The target was a DUF3977 family protein from Paenibacillaceae, or possibly one domain of it: MKYIEAGIGNRWWLRTEIEHADGTEEERRGAVGPIRIRSLYVRLWIGRRVYILDTRDGWKSGRKRQKRFKLVLGLCSF

The starting binder was an antibody Fv, with heavy and light variable domains: VH: EVQLVESGGGLVQPGGSLRLSCAASGFTFSNYEMHWVRQAPGKGLEWVAYIDIEDGDTDYADSVKGRFTISADTSKNTAYLQMNSLRAEDTAVYYCSRSRSFAPDWRALRYWGQGTLVTVSS VL: DIQMTQSPSSLSASVGDRVTITCRASQAIGRSLAWYQQKPGKAPKLLIYAADNLKSGVPSRFSGSGSGTDFTLTISSLQPEDFATYYCQSVSDDFTFGQGTKVEIK

Modelled complex:
């Protein structure tokens, strides 16, 4: 699995997190191919809550004690 | 390779204090949440506290609020658990763990250290 | 606080058996649920995140299902290395673990 993420709001960054078949992980800067789309997702920190909306996994939310605004766009690839 | 190494456990008397450390390596420390989870001998897992390294947000289990403080030092890639007013029921193996704050696996505890034992006994 | 109740607390099974463990949340948590395996003297390890997503490297005989308040971990054909204690965890508004389910050899 690969997770390609871009930060929106406070800062822009782009990274790829790679989860290998043996369960090990590595992190690389930028978008790393090849891409076979599994899902798209958005993560939103707004006020004292965090929301995730994933096209496959549905939505999730949780609380935070501090107010924040942050947006991350993500792509999960096989 | 992601590694988490706990240290600072030991024997302490009730009412005493102890500081646990979790040295982290193999990832960009400021992008993640760090947790402490404890397990009393022969018992189940109990979540203790978390810190979001990027913004410093923290939360605690009710059983430790006011007594324990989680913190981090980004220059050392290390999270800490300051434990004060210790009680016998705080006796446990303390694990540190890492979760992702912005991935589909949403706060699941993906990586764990091997734990450090804290014994609170007269 | 969200309370997580696992059932059963323990079970005995033979190699090759299908094993089912349930977890119930005291309030709706959507799909914000993780499953962990722990062997004696070892740290827990993540099996399943977001209720039904298998972590890479975890054998395909493990599967998860459920949403809202009721969740299930299934081992389709129990192997010798699967004798362990299993925990569910809410990862929504808090991080509460279930009490655990010990899977023992019959």
């Amino acid at each position: 699995m690969k997770y390609i993420e871009a930060g929106i709001g406070n800062r822009w960054w782009l990274r790829t997190e790679i989860e290998h078949a043996d369960g090990t992980e590595e992190e690389r800067r930028g978008a790393v191919g090849p891409i076979r789309i599994r899902s798209l997702y958005v993560r939103l920190w707004i006020g004292r809550r965090v929301y995730i909306l994933d096209t496959r996994d549905g939505w999730k939310s949780g609380r935070k004690r501090q107010k924040r605004f942050k947006l991350v766009l993500g792509l999960c690839s096989f | 390779e992601v590694q988490l190494v706990e240290s600072g456990g030991g024997l302490v008397q009730p009412g005493g204090s102890l500081r646990l450390s979790c040295a982290a390596s193999g990832f960009t420390f400021s992008n993640y949440e760090m947790h402490w989870v404890r397990q009393a001998p022969g018992k189940g897992l109990e979540w203790v506290a978390y810190i979001d390294i990027e913004d410093g947000d923290t939360d605690y289990a009710d059983s430790v609020k006011g007594r324990f403080t989680i913190s981090a030092d980004t220059s050392k890639n290390t999270a800490y658990l300051q434990m004060n007013s210790l009680r016998a029921e705080d006796t446990a193996v303390y694990y540190c763990s890492r979760s992702r704050s912005f991935a589909p696996d949403w706060r699941a505890l993906r990586y764990w250290g091997q734990g450090t034992l804290v014994t609170v006994s007269s | 606080d969200i309370q997580m109740t696992q059932s059963p607390s323990s079970l005995s099974a033979s190699v090759g058996d299908r094993v089912t463990i349930t977890c119930r949340a005291s309030q709706a948590i959507g799909r914000s649920l993780a499953w962990y395996q722990q062997k004696p003297g070892k740290a827990p390890k993540l099996l399943i995140y977001a209720a039904d997503n298998l972590k890479s490297g975890v054998p395909s005989r493990f599967s998860g299902s459920g949403s809202g308040t009721d969740f299930t971990l299934t081992i389709s054909s129990l192997q010798p290395e699967d004798f362990a204690t299993y925990y569910c965890q809410s990862v929504s508004d808090d991080f509460t673990f279930g009490q655990g389910t010990k899977v023992e050899i019959k």

The site was a set of strands with adjoining loops. Heavy CDR-H3 lay across the strands, setting arginines against the target's Glu17, Glu19 and Glu25, and aromatic rings against patches around Arg43 and Ile52. The acidic CDR-H2 faced a basic stretch of the target from Arg63 to Lys70.

Numbering is sequential along each chain. Binder residues are marked heavy or light, and unmarked residues are the target's. All structures and outcomes here were computed, not measured, and real binding may differ.

The first mutant, heavy Pro104Arg, left the predicted affinity unaltered. The proline had rested on Tyr3. The arginine kept that contact, added a hydrogen bond to it and formed salt bridges with Glu17 and Glu25. However, heavy Phe102 moved off Glu5 and Arg43, perhaps offsetting the gain. The starting design remained the running best.

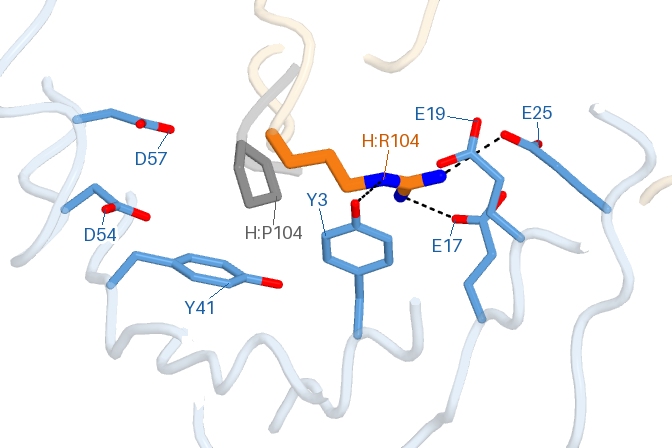
Heavy Pro104Arg near Tyr3, Glu17 and Glu25, with the old side chain gray, the new one orange and target residues blue. In every panel, a dashed line is a polar contact in that particular model; the description keeps to bonds found in a majority of the models.

For heavy Asp52Asn with heavy Trp106Gln, predicted binding was lower. The first edit removed a CDR-H2 salt bridge to Lys64. The second replaced a CDR-H3 ring that had covered Val50, Ile52 and Lys60 through Gly62 with an amide that met Tyr3 instead. The pose shifted, and either edit could have been responsible. Neither was kept.

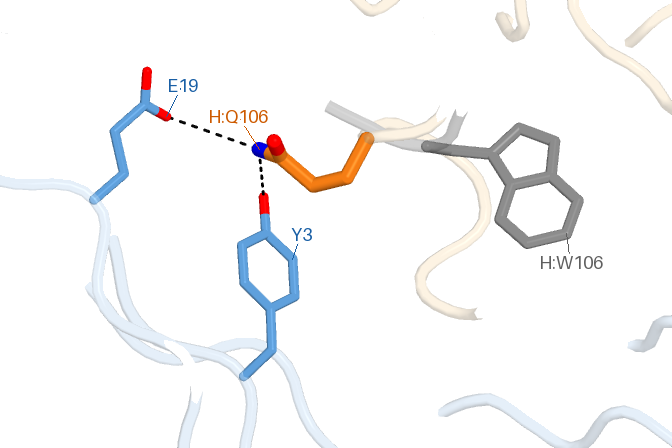
Heavy Trp106Gln near Tyr3 and Glu19, with the old binder superposed on the new pose.

With heavy Ala103Gly, modelled binding improved over the running best. The alanine had only grazed Tyr41, Arg43 and Ile52, and the glycine made similarly little contact. Nearby, heavy Arg100 exchanged its Glu17 salt bridge for a hydrogen bond to Tyr3, and heavy Arg107 reached the Arg63 backbone. Glycine may have let CDR-H3 settle into a better shape. This mutant became the running best.

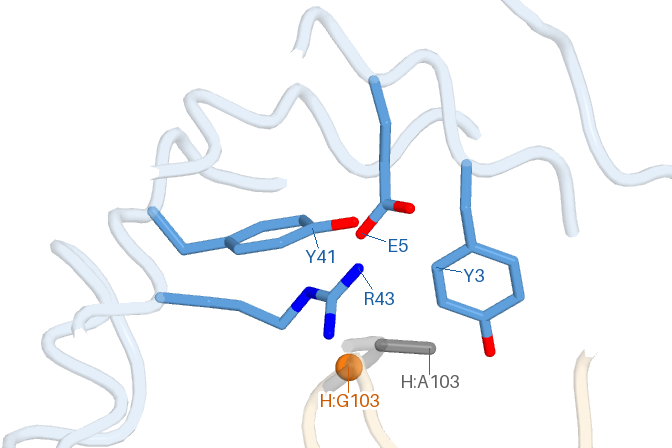
Heavy Ala103Gly beside Tyr3, Tyr41 and Arg43.

Light Ser32Gly, if tested, would be expected to come out level with the running best. This CDR-L1 serine had brushed Lys60 and Ser61, and the glycine still brushed Lys60, so the hydroxyl apparently contributed little. The serine stayed.

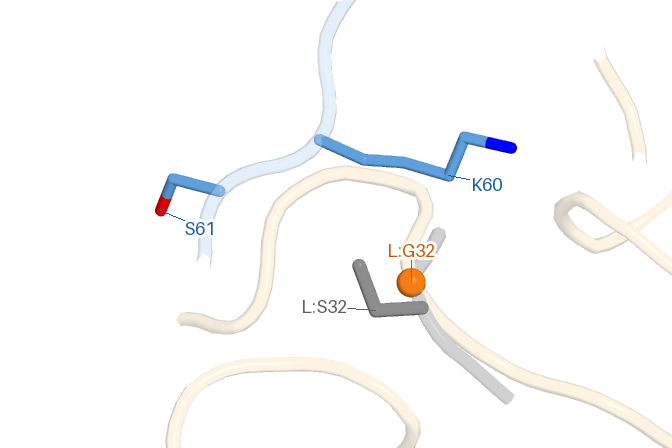
Light Ser32Gly beside Lys60 and Ser61.

Heavy Gly103Trp compromised the predicted affinity. Where glycine had made almost no contact, the indole lay against Tyr41, Arg43, Ile52 and Asp54. But the pose moved, and heavy Arg100 lost its salt bridges to Glu19 and Glu25 while regaining Glu17. The bulk probably displaced more useful interactions than it supplied, and glycine was retained.

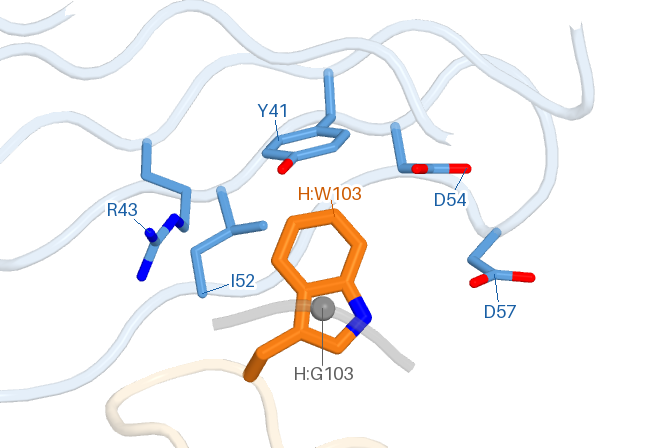
Heavy Gly103Trp among Tyr41, Arg43, Ile52 and Asp54, with the old binder superposed on the new pose.

For heavy Trp106Phe, computed binding was much higher. The smaller ring gave up Val50 but still covered Ile52, Lys60, Ser61 and Gly62. Heavy Arg107 no longer sat close to the like-charged Lys64, and heavy Tyr32 came to rest on Glu17. Phenylalanine seemed to fit this shallow patch while letting its neighbours sit more comfortably. The edit joined heavy Ala103Gly in the running best.

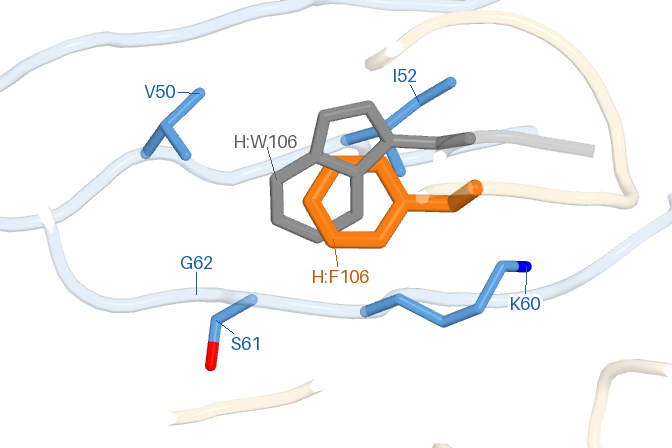
Heavy Trp106Phe against Val50, Ile52 and Lys60 through Gly62.

With heavy Tyr32Lys and heavy Asp52Pro together, predicted binding held steady. The CDR-H1 tyrosine had hydrogen-bonded to Glu17 and Glu25, whereas the lysine only grazed Glu25, and the proline gave up the Lys64 salt bridge. New bonds elsewhere, including one from heavy Arg100 to Glu25, may have compensated. Neither edit was carried forward.

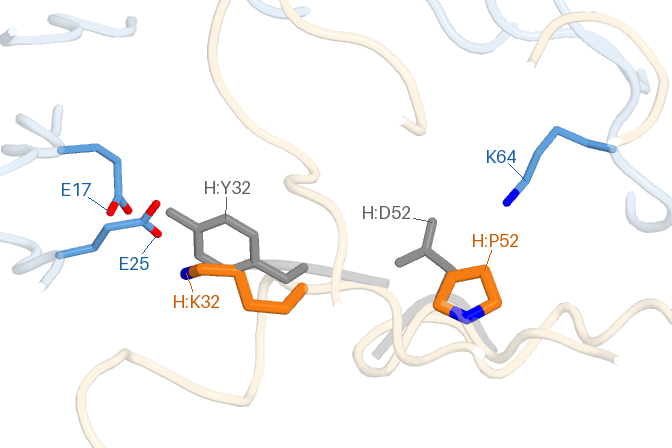
Heavy Tyr32Lys and heavy Asp52Pro with Glu17, Glu25 and Lys64.

The reversion heavy Gly103Ala was predicted to fall far behind the running best. The methyl group merely brushed Arg43 and Ile52, yet distant contacts disappeared, among them the backbone hydrogen bond from heavy Gly26 to Glu25 and the packing of heavy Thr28 on Glu27. Local contacts did not explain so large a drop, which suggested an effect on loop shape. Glycine stayed.

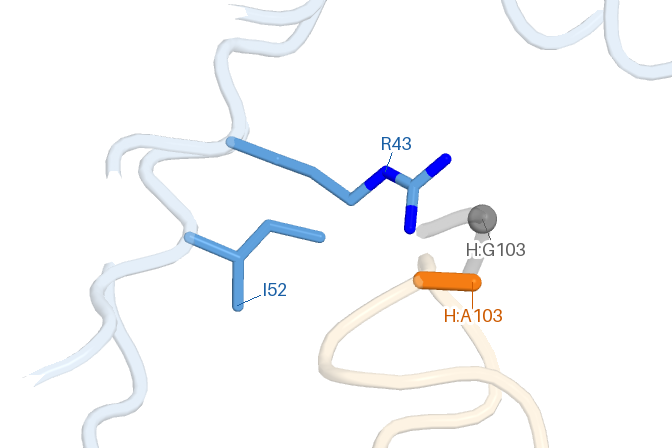
Heavy Gly103Ala beside Arg43 and Ile52, with the old binder superposed on the new pose.

Heavy Thr58Ser with heavy Gly103Asp severely compromised the modelled affinity. In CDR-H2, the serine grazed Arg65 just as the threonine had. The aspartate made a new salt bridge with Arg43, but the pose shifted and CDR-H1 lost hydrogen bonds to Glu25 and Arg15. The result fitted the preference for glycine at heavy position 103, although the two edits were not separated. Both were dropped.

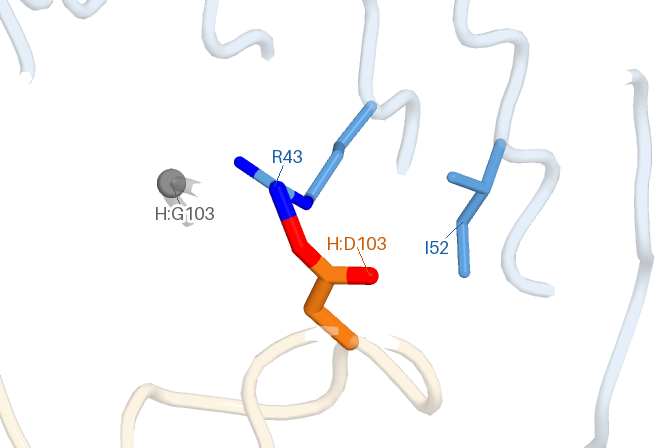
Heavy Gly103Asp beside Arg43 and Ile52, with the old binder superposed on the new pose.

For heavy Pro104Asn with light Ser92His, predicted binding was much lower. The asparagine hydrogen-bonded to Asp54, where proline had by now been making only glancing contacts. In CDR-L3, the serine had bonded to the backbones of Ser61 and Arg63, and the histidine kept neither bond. The pose changed too. Losing those bonds or the proline's rigidity could each have mattered, and neither edit was kept.

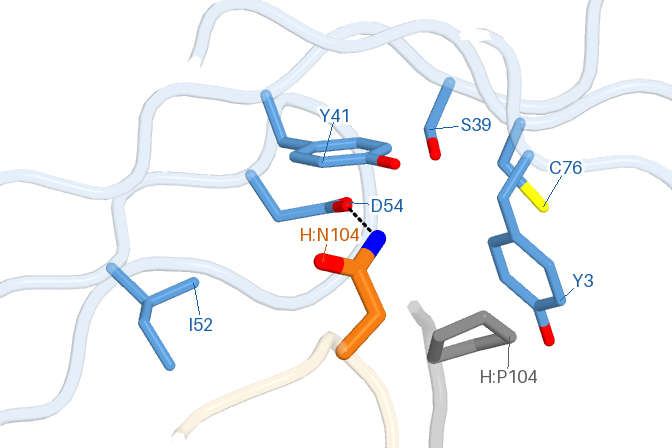
Heavy Pro104Asn near Tyr3, Ile52 and Asp54, with the old binder superposed on the new pose.

With heavy Phe106Gln, computed binding deteriorated sharply against the running best. The ring's packing on Ile52 and Lys60 through Gly62 gave way to faint contacts with the target's Asp57 and Lys60, and the binder repositioned. A flexible polar side chain appeared to be a poor substitute for a flat hydrophobic face, so phenylalanine stayed.

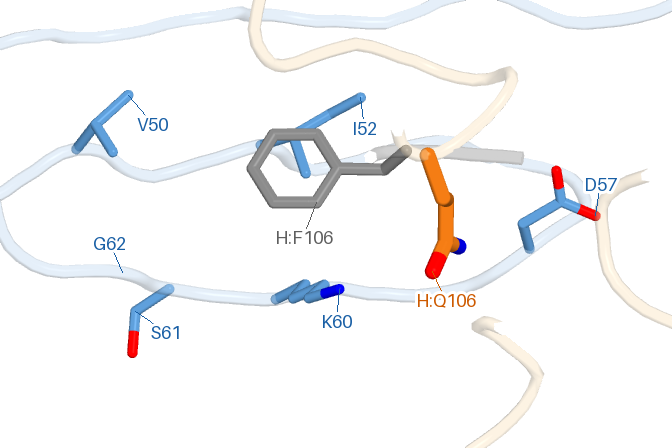
Heavy Phe106Gln near Ile52 and Lys60 through Gly62.

Heavy Phe102Tyr, if tested, would be expected to finish far behind the running best. The phenylalanine had lain against Tyr3, Glu17 and Arg43. The tyrosine lost Glu17, and the adjacent heavy Ser101 lost its backbone hydrogen bond to Arg43. The added hydroxyl found no bonding partner on the target and probably nudged the loop out of place. The edit was discarded.

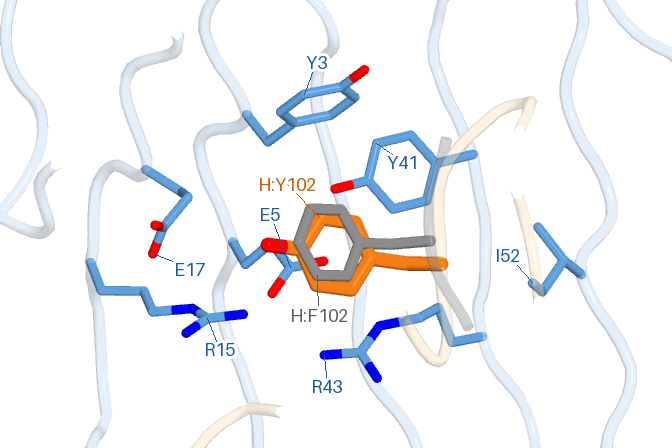
Heavy Phe102Tyr among Tyr3, Glu17 and Arg43.

Heavy Asp57Glu left the predicted affinity essentially unchanged. The CDR-H2 aspartate had formed a salt bridge with Lys64 and hydrogen bonds to the backbones of Arg65 and Gln66. Of these, the longer glutamate kept only the Arg65 bond, but it reached Trp45, and heavy Glu33 picked up Lys64. The exchange looked about even, and aspartate remained.

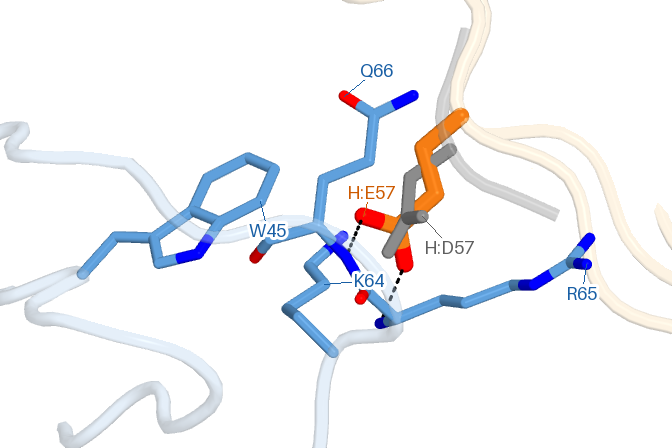
Heavy Asp57Glu with Trp45, Lys64, Arg65 and Gln66.

For heavy Thr58Ile with light Ser32Glu, modelled binding was higher. The isoleucine, like the threonine, only skimmed Arg65. The glutamate packed against Lys60, which serine had just brushed, and its charge plausibly suited that lysine, though no salt bridge appeared. CDR-H2 also rearranged, with heavy Glu54 trading Lys70 for Arg43 and heavy Asp55 bonding to Trp45. Neither edit could be credited alone, and both entered the running best.

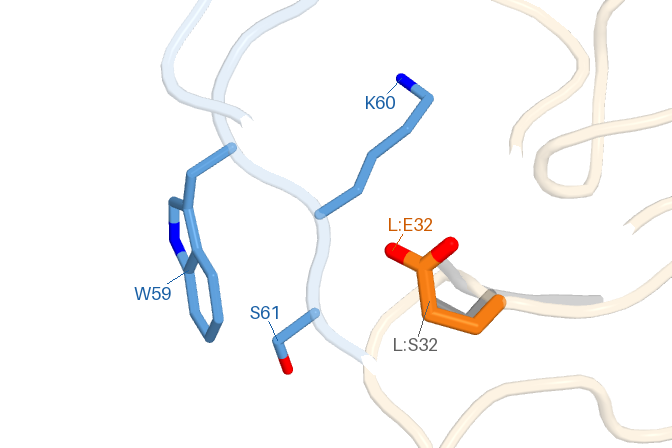
Light Ser32Glu beside Trp59, Lys60 and Ser61.

With heavy Asp57Trp, predicted binding deteriorated badly. The indole spread over Trp45, Lys64, Gln66 and Arg68, but gave up the aspartate's hydrogen bonds to the Arg65 and Gln66 backbones. Several CDR-H1 bonds went as well. Since glutamate had kept one backbone bond and been tolerated, this loop seemed to need a hydrogen-bond acceptor more than extra surface. Aspartate was retained.

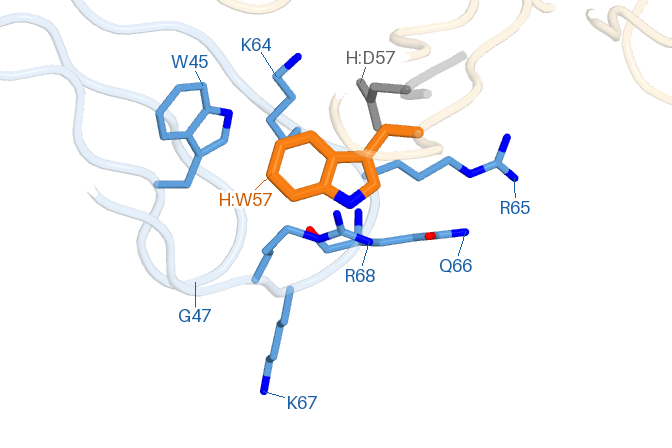
Heavy Asp57Trp with Trp45 and Lys64 through Arg68.

Light Asp93Ser was predicted to come out level with the running best. It removed a CDR-L3 salt bridge to Arg49 and a backbone hydrogen bond to Arg63, and neighbouring light Ser92 lost two hydrogen bonds. The contacts did not explain why this cost so little. The edit was not adopted.

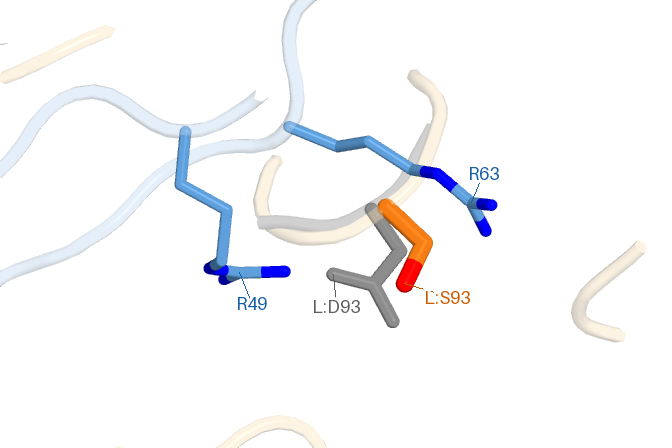
Light Asp93Ser beside Arg49 and Arg63.

The best design overall carried heavy Thr58Ile, heavy Ala103Gly, heavy Trp106Phe and light Ser32Glu. It was predicted to bind far better than the starting antibody, with a confidently modelled interface: VH: EVQLVESGGGLVQPGGSLRLSCAASGFTFSNYEMHWVRQAPGKGLEWVAYIDIEDGDIDYADSVKGRFTISADTSKNTAYLQMNSLRAEDTAVYYCSRSRSFGPDFRALRYWGQGTLVTVSS VL: DIQMTQSPSSLSASVGDRVTITCRASQAIGRELAWYQQKPGKAPKLLIYAADNLKSGVPSRFSGSGSGTDFTLTISSLQPEDFATYYCQSVSDDFTFGQGTKVEIK

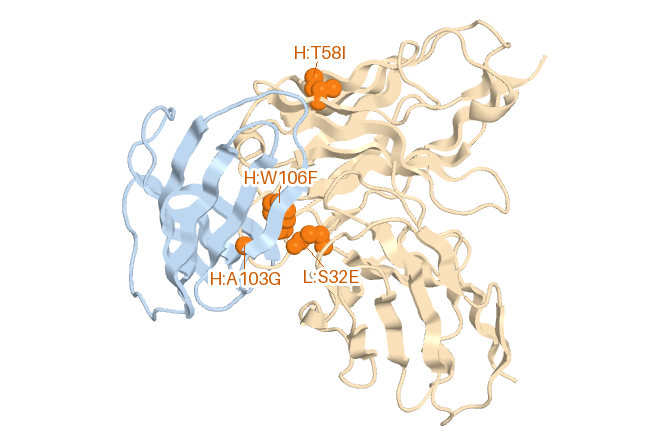
The final complex, with the target pale blue, the binder pale orange and side chains that differ from the start as orange spheres.

Taken together, the predictions favored a closely fitted CDR-H3. They preferred phenylalanine at heavy 102, against Tyr3, Glu17 and Arg43, and no side chain at heavy 103. At heavy 106, over Ile52 and Lys60 through Gly62, phenylalanine was better than tryptophan and far better than glutamine.

Around that core, the favored design matched the target's charges, with heavy Arg98 and Arg100 facing Glu25 and Glu19, and an acidic CDR-H2 facing Arg63 through Arg65. Heavy 57 suited aspartate or glutamate, able to bond to that loop's backbone. Light Glu32 beside Lys60 was favored together with heavy Ile58. CDR-H1 lay along Glu25 and Glu27, and lost contacts there in many of the mutants predicted to be weakest.

The things to avoid, by these predictions, were a side chain at heavy 103, a hydroxyl on the heavy 102 ring, a polar replacement at heavy 106 and a bulky aromatic at heavy 57. Adding salt bridges or contact area was not enough when the surrounding loops had to give up their own contacts in return.